Client: The target is an HTH hxlR-type domain-containing protein from Actinomycetes.

Target sequence: MVTMAGAGRDCSIANALGVVGERWSLLALREVLLGERRFDQIARNTGASRDILAARLRTLVERGVLAKVRYQEHPPRYEYVPTEAGRALRPILLGLMEWGDRYVTDGPGPTRWEHDCGAELHPEMVCGHCHAPVLPGTTTLVRLGQVR

Starting minibinder sequence: MSNADVVDYFSGWVDEYTDEHGDEAFIDELIRQARENGEFEGFLEELVRRFKQAAEEEPAVREQAQAYVAFLEEILERARQ

In silico complex, binder last:
């Protein structure tokens, strides 16, 4: 887990943002999850400056979201691949896409996925125990992290 | 520029050159320039120093920096033969 400096409420969301919350971090991860493994392609597809992208990728590697893997020996050449933790962020990115498509994008979303059921993918958060949708009025707060 | 930034920029140079010209052309060019130009040989020696420091300081680039040290030391050895 990333240790967060500073004040604020004790919060797993804040801890996650310490890993992926910098500008460009989730977009770099998105590209790697789409299969782009090399720095220059990730830079082109995100539009991030090379200095900023390099810093974000280093953080993602240090925090165990990505791994940098050697695929050639002479000369040595490297690519980025997602870890288990990185792959676990994919449903979260798809949820962000759905939110952005619904509330931010004018018109049809620019990226479409088809689910194995044959329909266009529209991700939905469900309770892992009963699989019902997580909707307003279906949850009760039990404990709230304290402000430090 | 940090030592980790230098690792990343060298990685980009390797990719760019080898994509266009091939792996052997890159290796041959490094050896040729190191033989012909003491300033270039010194530049490669400085890269080795910076990559050693990056490997000590930056876990995210450690393995890559170590591989670059081994690669460049081999280039320098061949250039001196």
């Amino acid at each position: 887990m990333v240790t967060m400096a500073g004040a604020g409420r004790d919060c797993s969301i804040a801890n996650a943002l310490g890993v992926v919350g910098e500008r460009w971090s989730l977009l770099a991860l998105r590209e790697v999850l789409l299969g782009e493994r090399r720095f220059d392609q990730i830079a082109r597809n995100t539009g991030a400056s090379r200095d900023i992208l390099a810093a974000r990728l280093r953080t993602l590697v240090e925090r165990g979201v990505l791994a940098k893997v050697r695929y050639q020996e002479h000369p040595p050449r490297y690519e980025y691949v997602p870890t288990e933790a990185g792959r676990a962020l994919r449903p979260i990115l798809l949820g962000l896409m759905e939110w952005g498509d619904r509330y931010v994008t004018d018109g049809p979303g620019p990226t479409r996925w088809e689910h194995d059921c044959g329909a266009e993918l529209h991700p939905e958060m469900v309770c892992g125990h009963c699989h019902a949708p997580v909707l307003p009025g279906t949850t009760t707060l039990v404990r709230l992290g304290q402000v430090r | 520029m940090s030592n980790a930034d230098v690792v990343d920029y060298f990685s980009g140079w390797v990719d760019e050159y080898t994509d266009e010209h091939g792996d052997e052309a890159f290796i041959d060019e490094l050896i040729r320039q190191a033989r012909e130009n003491g300033e270039f040989e010194g530049f490669l020696e400085e890269l080795v120093r910076r990559f050693k420091q990056a490997a000590e300081e930056e876990p995210a680039v450690r393995e890559q920096a170590q591989a670059y040290v081994a690669f460049l030391e081999e280039i320098l050895e061949r250039a001196r033969q």

Consultant: Every structure and binding effect we discuss is a computed prediction, not a measurement.

Client: The first round substitutes Y68F in the binder. Is this variant predicted to bind the target more strongly?

Consultant: No, predicted binding is comparable. On binder helix 4, Y68 rests against the target's P76 and Y78. Phenylalanine keeps the P76 contact and gives up Y78, which suggests the hydroxyl is dispensable. The starting design remains the current lead.

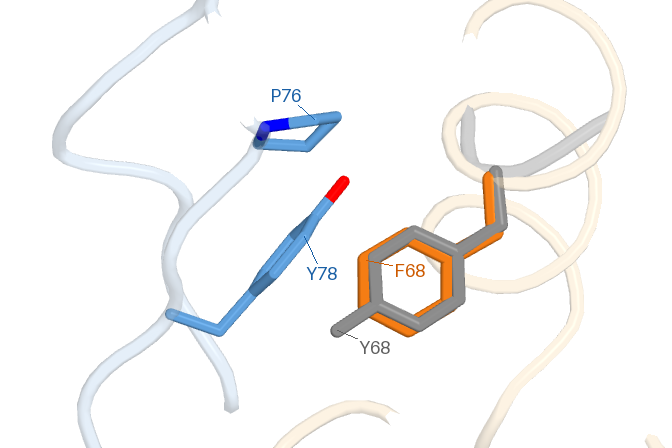
Y68F beside target P76 and Y78, with the old side chain gray, the new one orange and target residues blue. The close-ups each come from a single predicted structure, whose polar contacts are dashed; a bond that most other predictions lack is treated as absent in the text.

Client: Which direction does affinity move with F26Y?

Consultant: Downward, in the prediction. Either ring on binder helix 2 lies against target P75, while elsewhere binder A60 loses touch with target V61. The added hydroxyl may suit this nonpolar contact poorly, though the contacts leave the cause unclear. F26 stays.

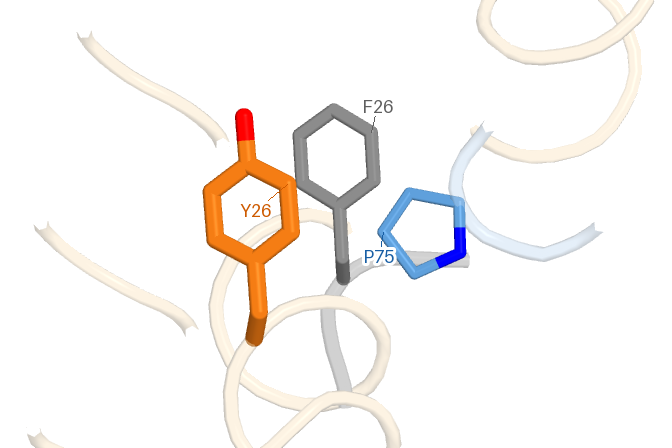
F26Y with target P75.

Client: Give me a call on E74Y: keep, cut, or indifferent?

Consultant: Indifferent; predicted binding is flat. E74, on binder helix 4, has no lasting contact with the target. Tyrosine reaches target H74, and binder I27 gains contact with target P75, but the extra packing brings no evident benefit. The current lead stands.

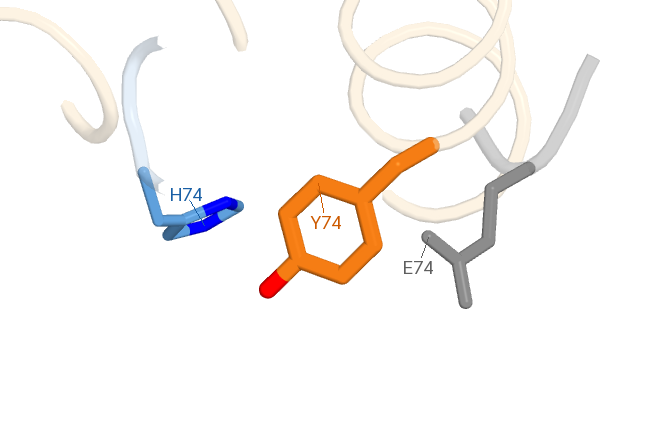
E74Y with target H74.

Client: What would you expect if D19L were tested against the target?

Consultant: Expect weaker binding, likely. D19, on binder helix 1, forms salt bridges with target R38 and R77, and uncharged leucine engages neither. Binder D15 also loses its bridge to R77, and some packing is lost elsewhere. Binder D23 picks up R77 and binder I27 meets target P75, apparently without making up the difference. D19 stays.

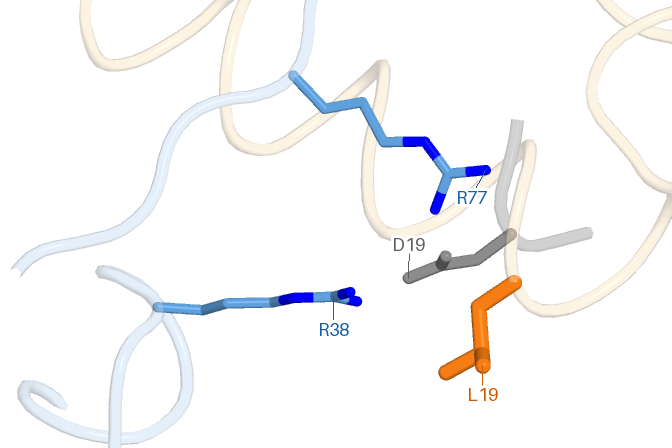
D19L with target R38 and R77.

Client: Is A60V deleterious to binding?

Consultant: No, it is predicted to be advantageous. Alanine and valine on binder helix 4 touch the same target residues, R58, V61 and E62. With the partners unchanged, my inference is that the larger, branched side chain fits that surface more snugly. A60V joins the current lead.

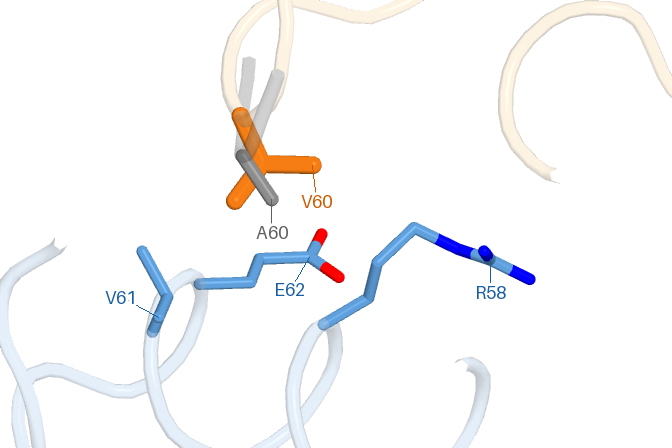
A60V with target R58, V61 and E62.

Client: Is the D23S variant predicted to bind more strongly than the current lead?

Consultant: No, its computed binding is similar. D23, on binder helix 2, hydrogen-bonds to target Q72 and leans on target P75. Serine gives up the packing but, being small and polar, preserves the hydrogen bond. Binder T18 also trades its hydrogen bond to target R77 for a packing contact. The substitution is not carried forward.

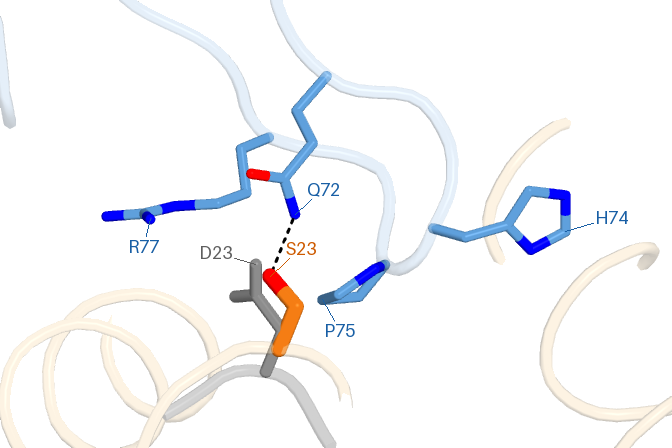
D23S with target Q72, H74, P75 and R77.

Client: Which way does affinity go with Y9F?

Consultant: Nowhere; the predicted affinity stays put. In the current lead, Y9 on helix 1 only grazes target R50, and phenylalanine finds no stable partner. Binder E16 no longer sits close to the like-charged target D40, but that makes no apparent difference. Y9 stays.

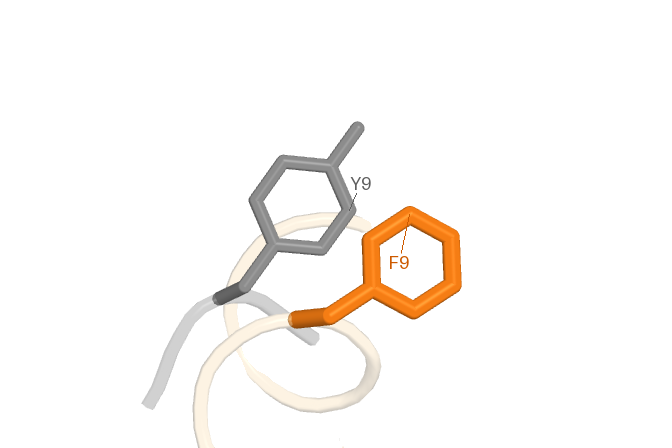
Y9F, with no target residue near enough to be drawn.

Client: What is your call on E46D: keep, cut, or indifferent?

Consultant: Indifferent; modelled binding is level. Neither acid at this position on binder helix 3 makes a sustained target contact, so shortening the side chain while keeping its charge plausibly leaves the interface alone. The current lead is unchanged.

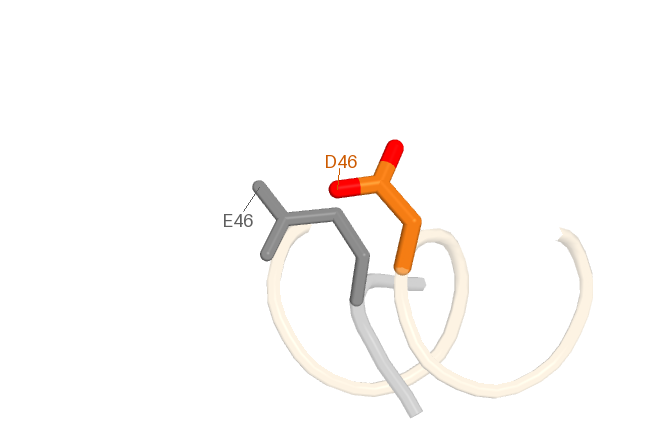
E46D, with no target residue within drawing range.

Client: What would you expect from applying A67Y to the binder?

Consultant: Expect binding to weaken, probably. A67, on binder helix 4, sits against target P76. Tyrosine keeps that contact and adds packing and a hydrogen bond with target R70. However, binder E63 loses both its hydrogen bond and its packing with target Y78. The bulky ring seems to disturb a neighbouring interaction worth more than its own additions. A67 stays.

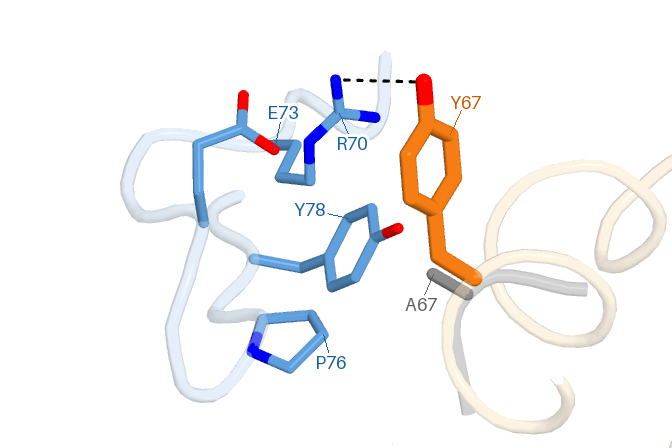
A67Y with target R70, E73, P76 and Y78.

Client: Is D15R harmful to binding?

Consultant: Yes, and the predicted loss is large. D15, on binder helix 1, forms a salt bridge with target R77. Arginine makes contact with target R38, but puts a positive charge close to both R38 and R77. Turning attraction into repulsion probably explains the damage. The current lead keeps D15.

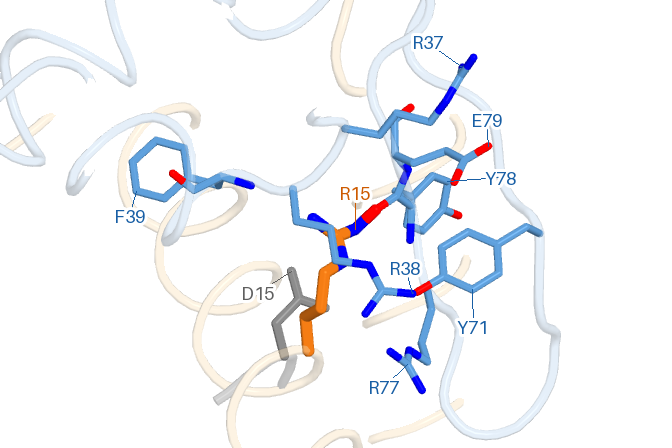
D15R with nearby target residues, including R38, F39 and R77.

Client: Is the E16S variant predicted to bind more tightly?

Consultant: No, the prediction is much the same. E16, on binder helix 1, lies near target D40, another negative charge. Serine removes that pairing and just brushes D40. Any repulsion there is presumably too mild for its removal to matter, and E16 stays.

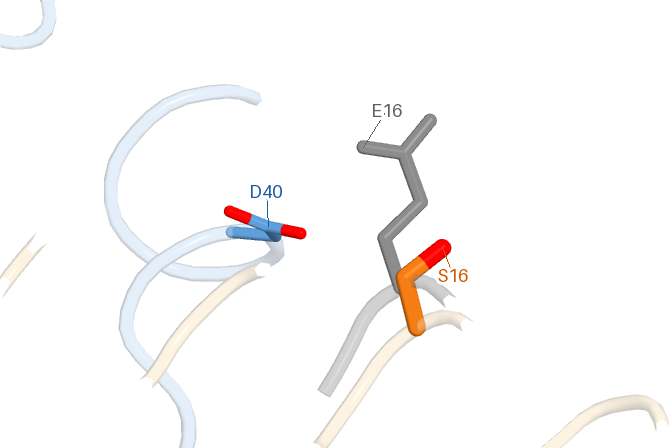
E16S with target D40.

Client: Where does affinity move with A4V?

Consultant: Nowhere, according to the prediction. Both alanine and valine, near the start of binder helix 1, rest against target R58. The extra bulk finds no new partner, and the current lead retains A4.

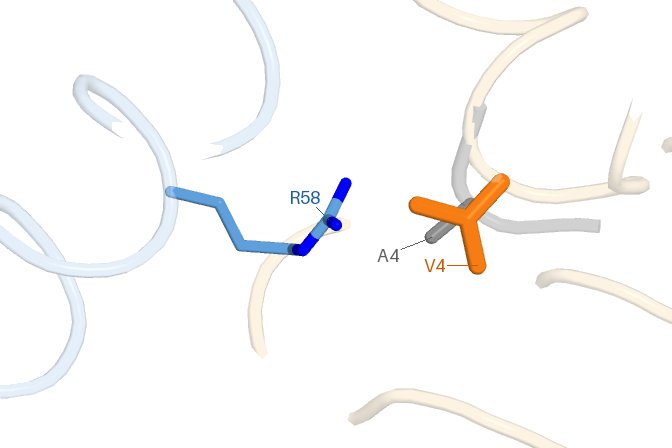
A4V with target R58.

Client: Keep, cut, or indifferent on D8G?

Consultant: Indifferent; computed binding holds steady. D8, on binder helix 1, touches target A54 and forms salt bridges with target R58 and K68. Glycine loses these and only skims target F39. Meanwhile, binder M1 settles against target D51, and binder D5 against target A54 and A55. That new packing may offset the lost bridges. D8 stays.

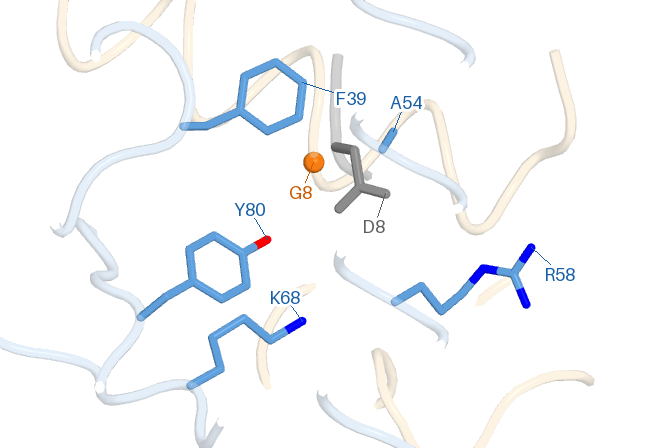
D8G with target F39, A54, R58, K68 and Y80.

Client: What would you expect if the binder carried D23L?

Consultant: Expect much weaker binding. Leucine on binder helix 2 keeps the contact with target P75 but cannot hydrogen-bond to target Q72. Serine does the reverse at no predicted cost, which points to the polar contact as the important one. Binder T18 loses its hydrogen bond to target R77 in both rounds, so that is unlikely to explain the difference. D23 stays.

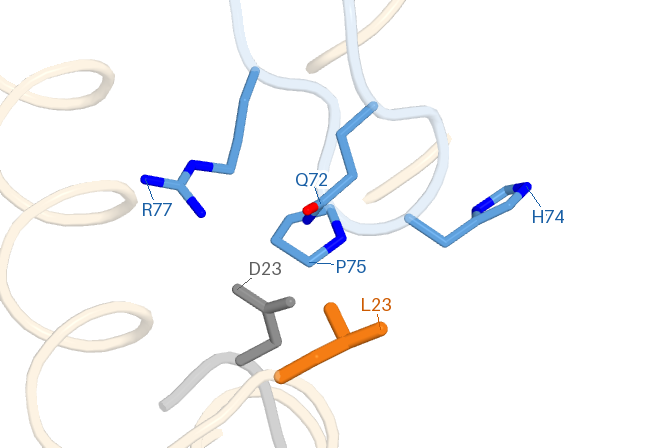
D23L with target Q72, H74, P75 and R77.

Client: Is G12I deleterious to binding of the target?

Consultant: No, predicted binding improves. G12, on binder helix 1, has only glancing contact with target D40 and R50. Isoleucine reaches target F39, placing a hydrophobic side chain against an aromatic ring. That probably supplies the gain, and replacing glycine may also steady the helix. Binder V60 loses contact with target R58, but G12I joins A60V in the current lead.

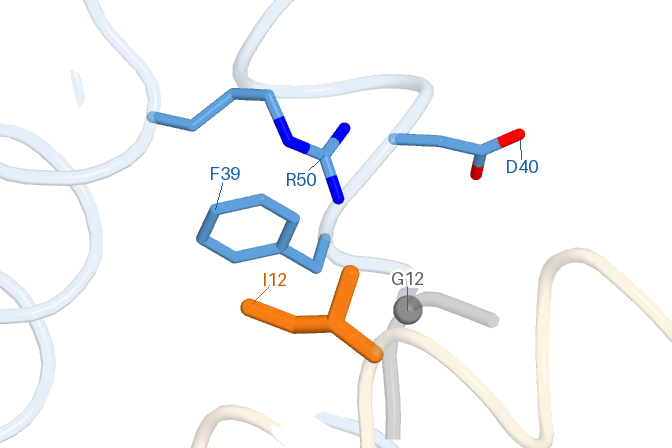
G12I with target F39, D40 and R50.

Client: Is the Y68I variant predicted to bind more strongly?

Consultant: No, it is predicted to bind more weakly. Where tyrosine on binder helix 4 lies against target P76 and Y78, isoleucine scarcely reaches P76. Packing is also lost between binder T18 and target P75, and between binder E63 and target Y78, although binder V60 regains target R58. Since phenylalanine is tolerated in the earlier round, an aromatic ring against P76 seems to matter more than hydrophobicity alone. Y68 stays.

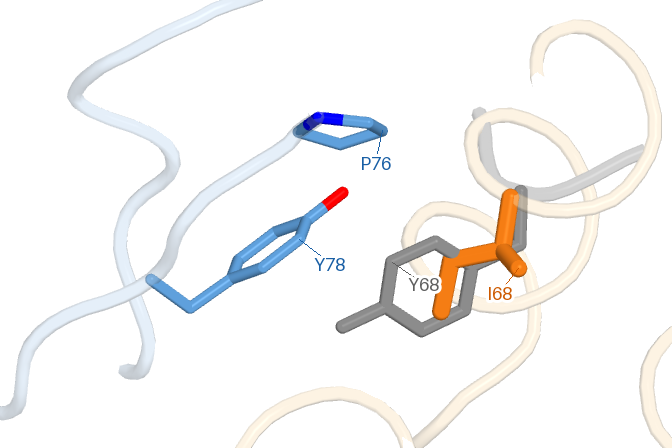
Y68I with target P76 and Y78.

Client: Which direction does affinity take with S2T?

Consultant: Neither; modelled affinity is essentially unchanged. S2 sits in the loop at the binder's N-terminus, and serine and threonine alike make only marginal contact with target R58. The added methyl group seems to have little to act on, so S2 stays.

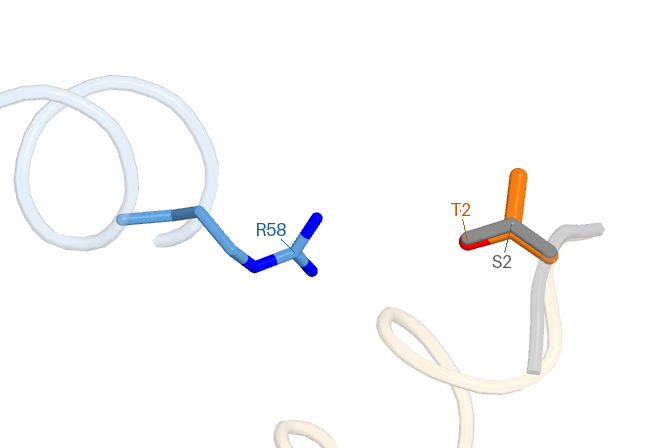
S2T with target R58.

Client: Which design comes out best overall?

Consultant: The one carrying A60V and G12I. It is predicted to bind far better than the starting design, and its interface is modelled with confidence.

Final sequence: MSNADVVDYFSIWVDEYTDEHGDEAFIDELIRQARENGEFEGFLEELVRRFKQAAEEEPVVREQAQAYVAFLEEILERARQ

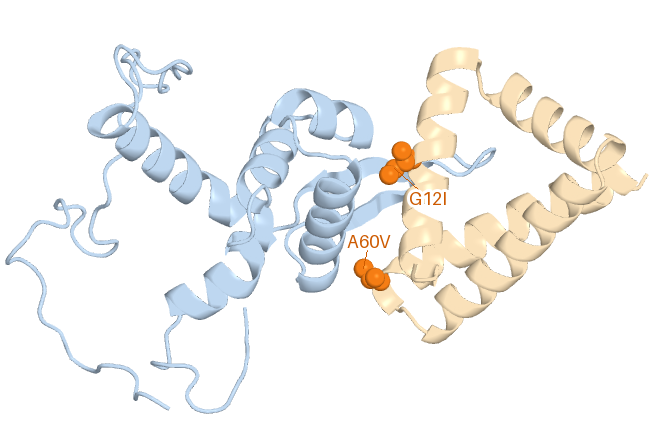
The whole final complex, with the target pale blue, the binder pale orange and the side chains from G12I and A60V as orange spheres.

Client: What does this target want from a binder?

Consultant: The predictions favor acidic side chains at binder positions 15 and 19, facing the target's R38 and R77, and a small hydrogen-bonding residue at binder position 23, aspartate or serine, for target Q72. The gains come from branched hydrophobic side chains in particular places: binder I12 against target F39, and binder V60 against target V61 and E62.

Around the target's P75 and P76 loop, they favor phenylalanine over tyrosine at binder position 26, alanine over tyrosine at 67, and an aromatic ring at 68. Binder V14, T18, I27 and F71 also line that loop. Binder E63 and Q64 engage target R70, K68 and Y78, and binder D5 pairs with target R58. None of these is substituted, so their importance rests on modelled contacts alone.

The substitutions tried at binder positions 2, 4, 8, 9, 16, 46 and 74 make little predicted difference, even where they add packing or remove salt bridges. What the predictions argue against most strongly is a positive charge at binder position 15 or a nonpolar side chain at 23, followed by losing the acid at 19, adding a hydroxyl at 26, crowding 67 or removing the ring at 68.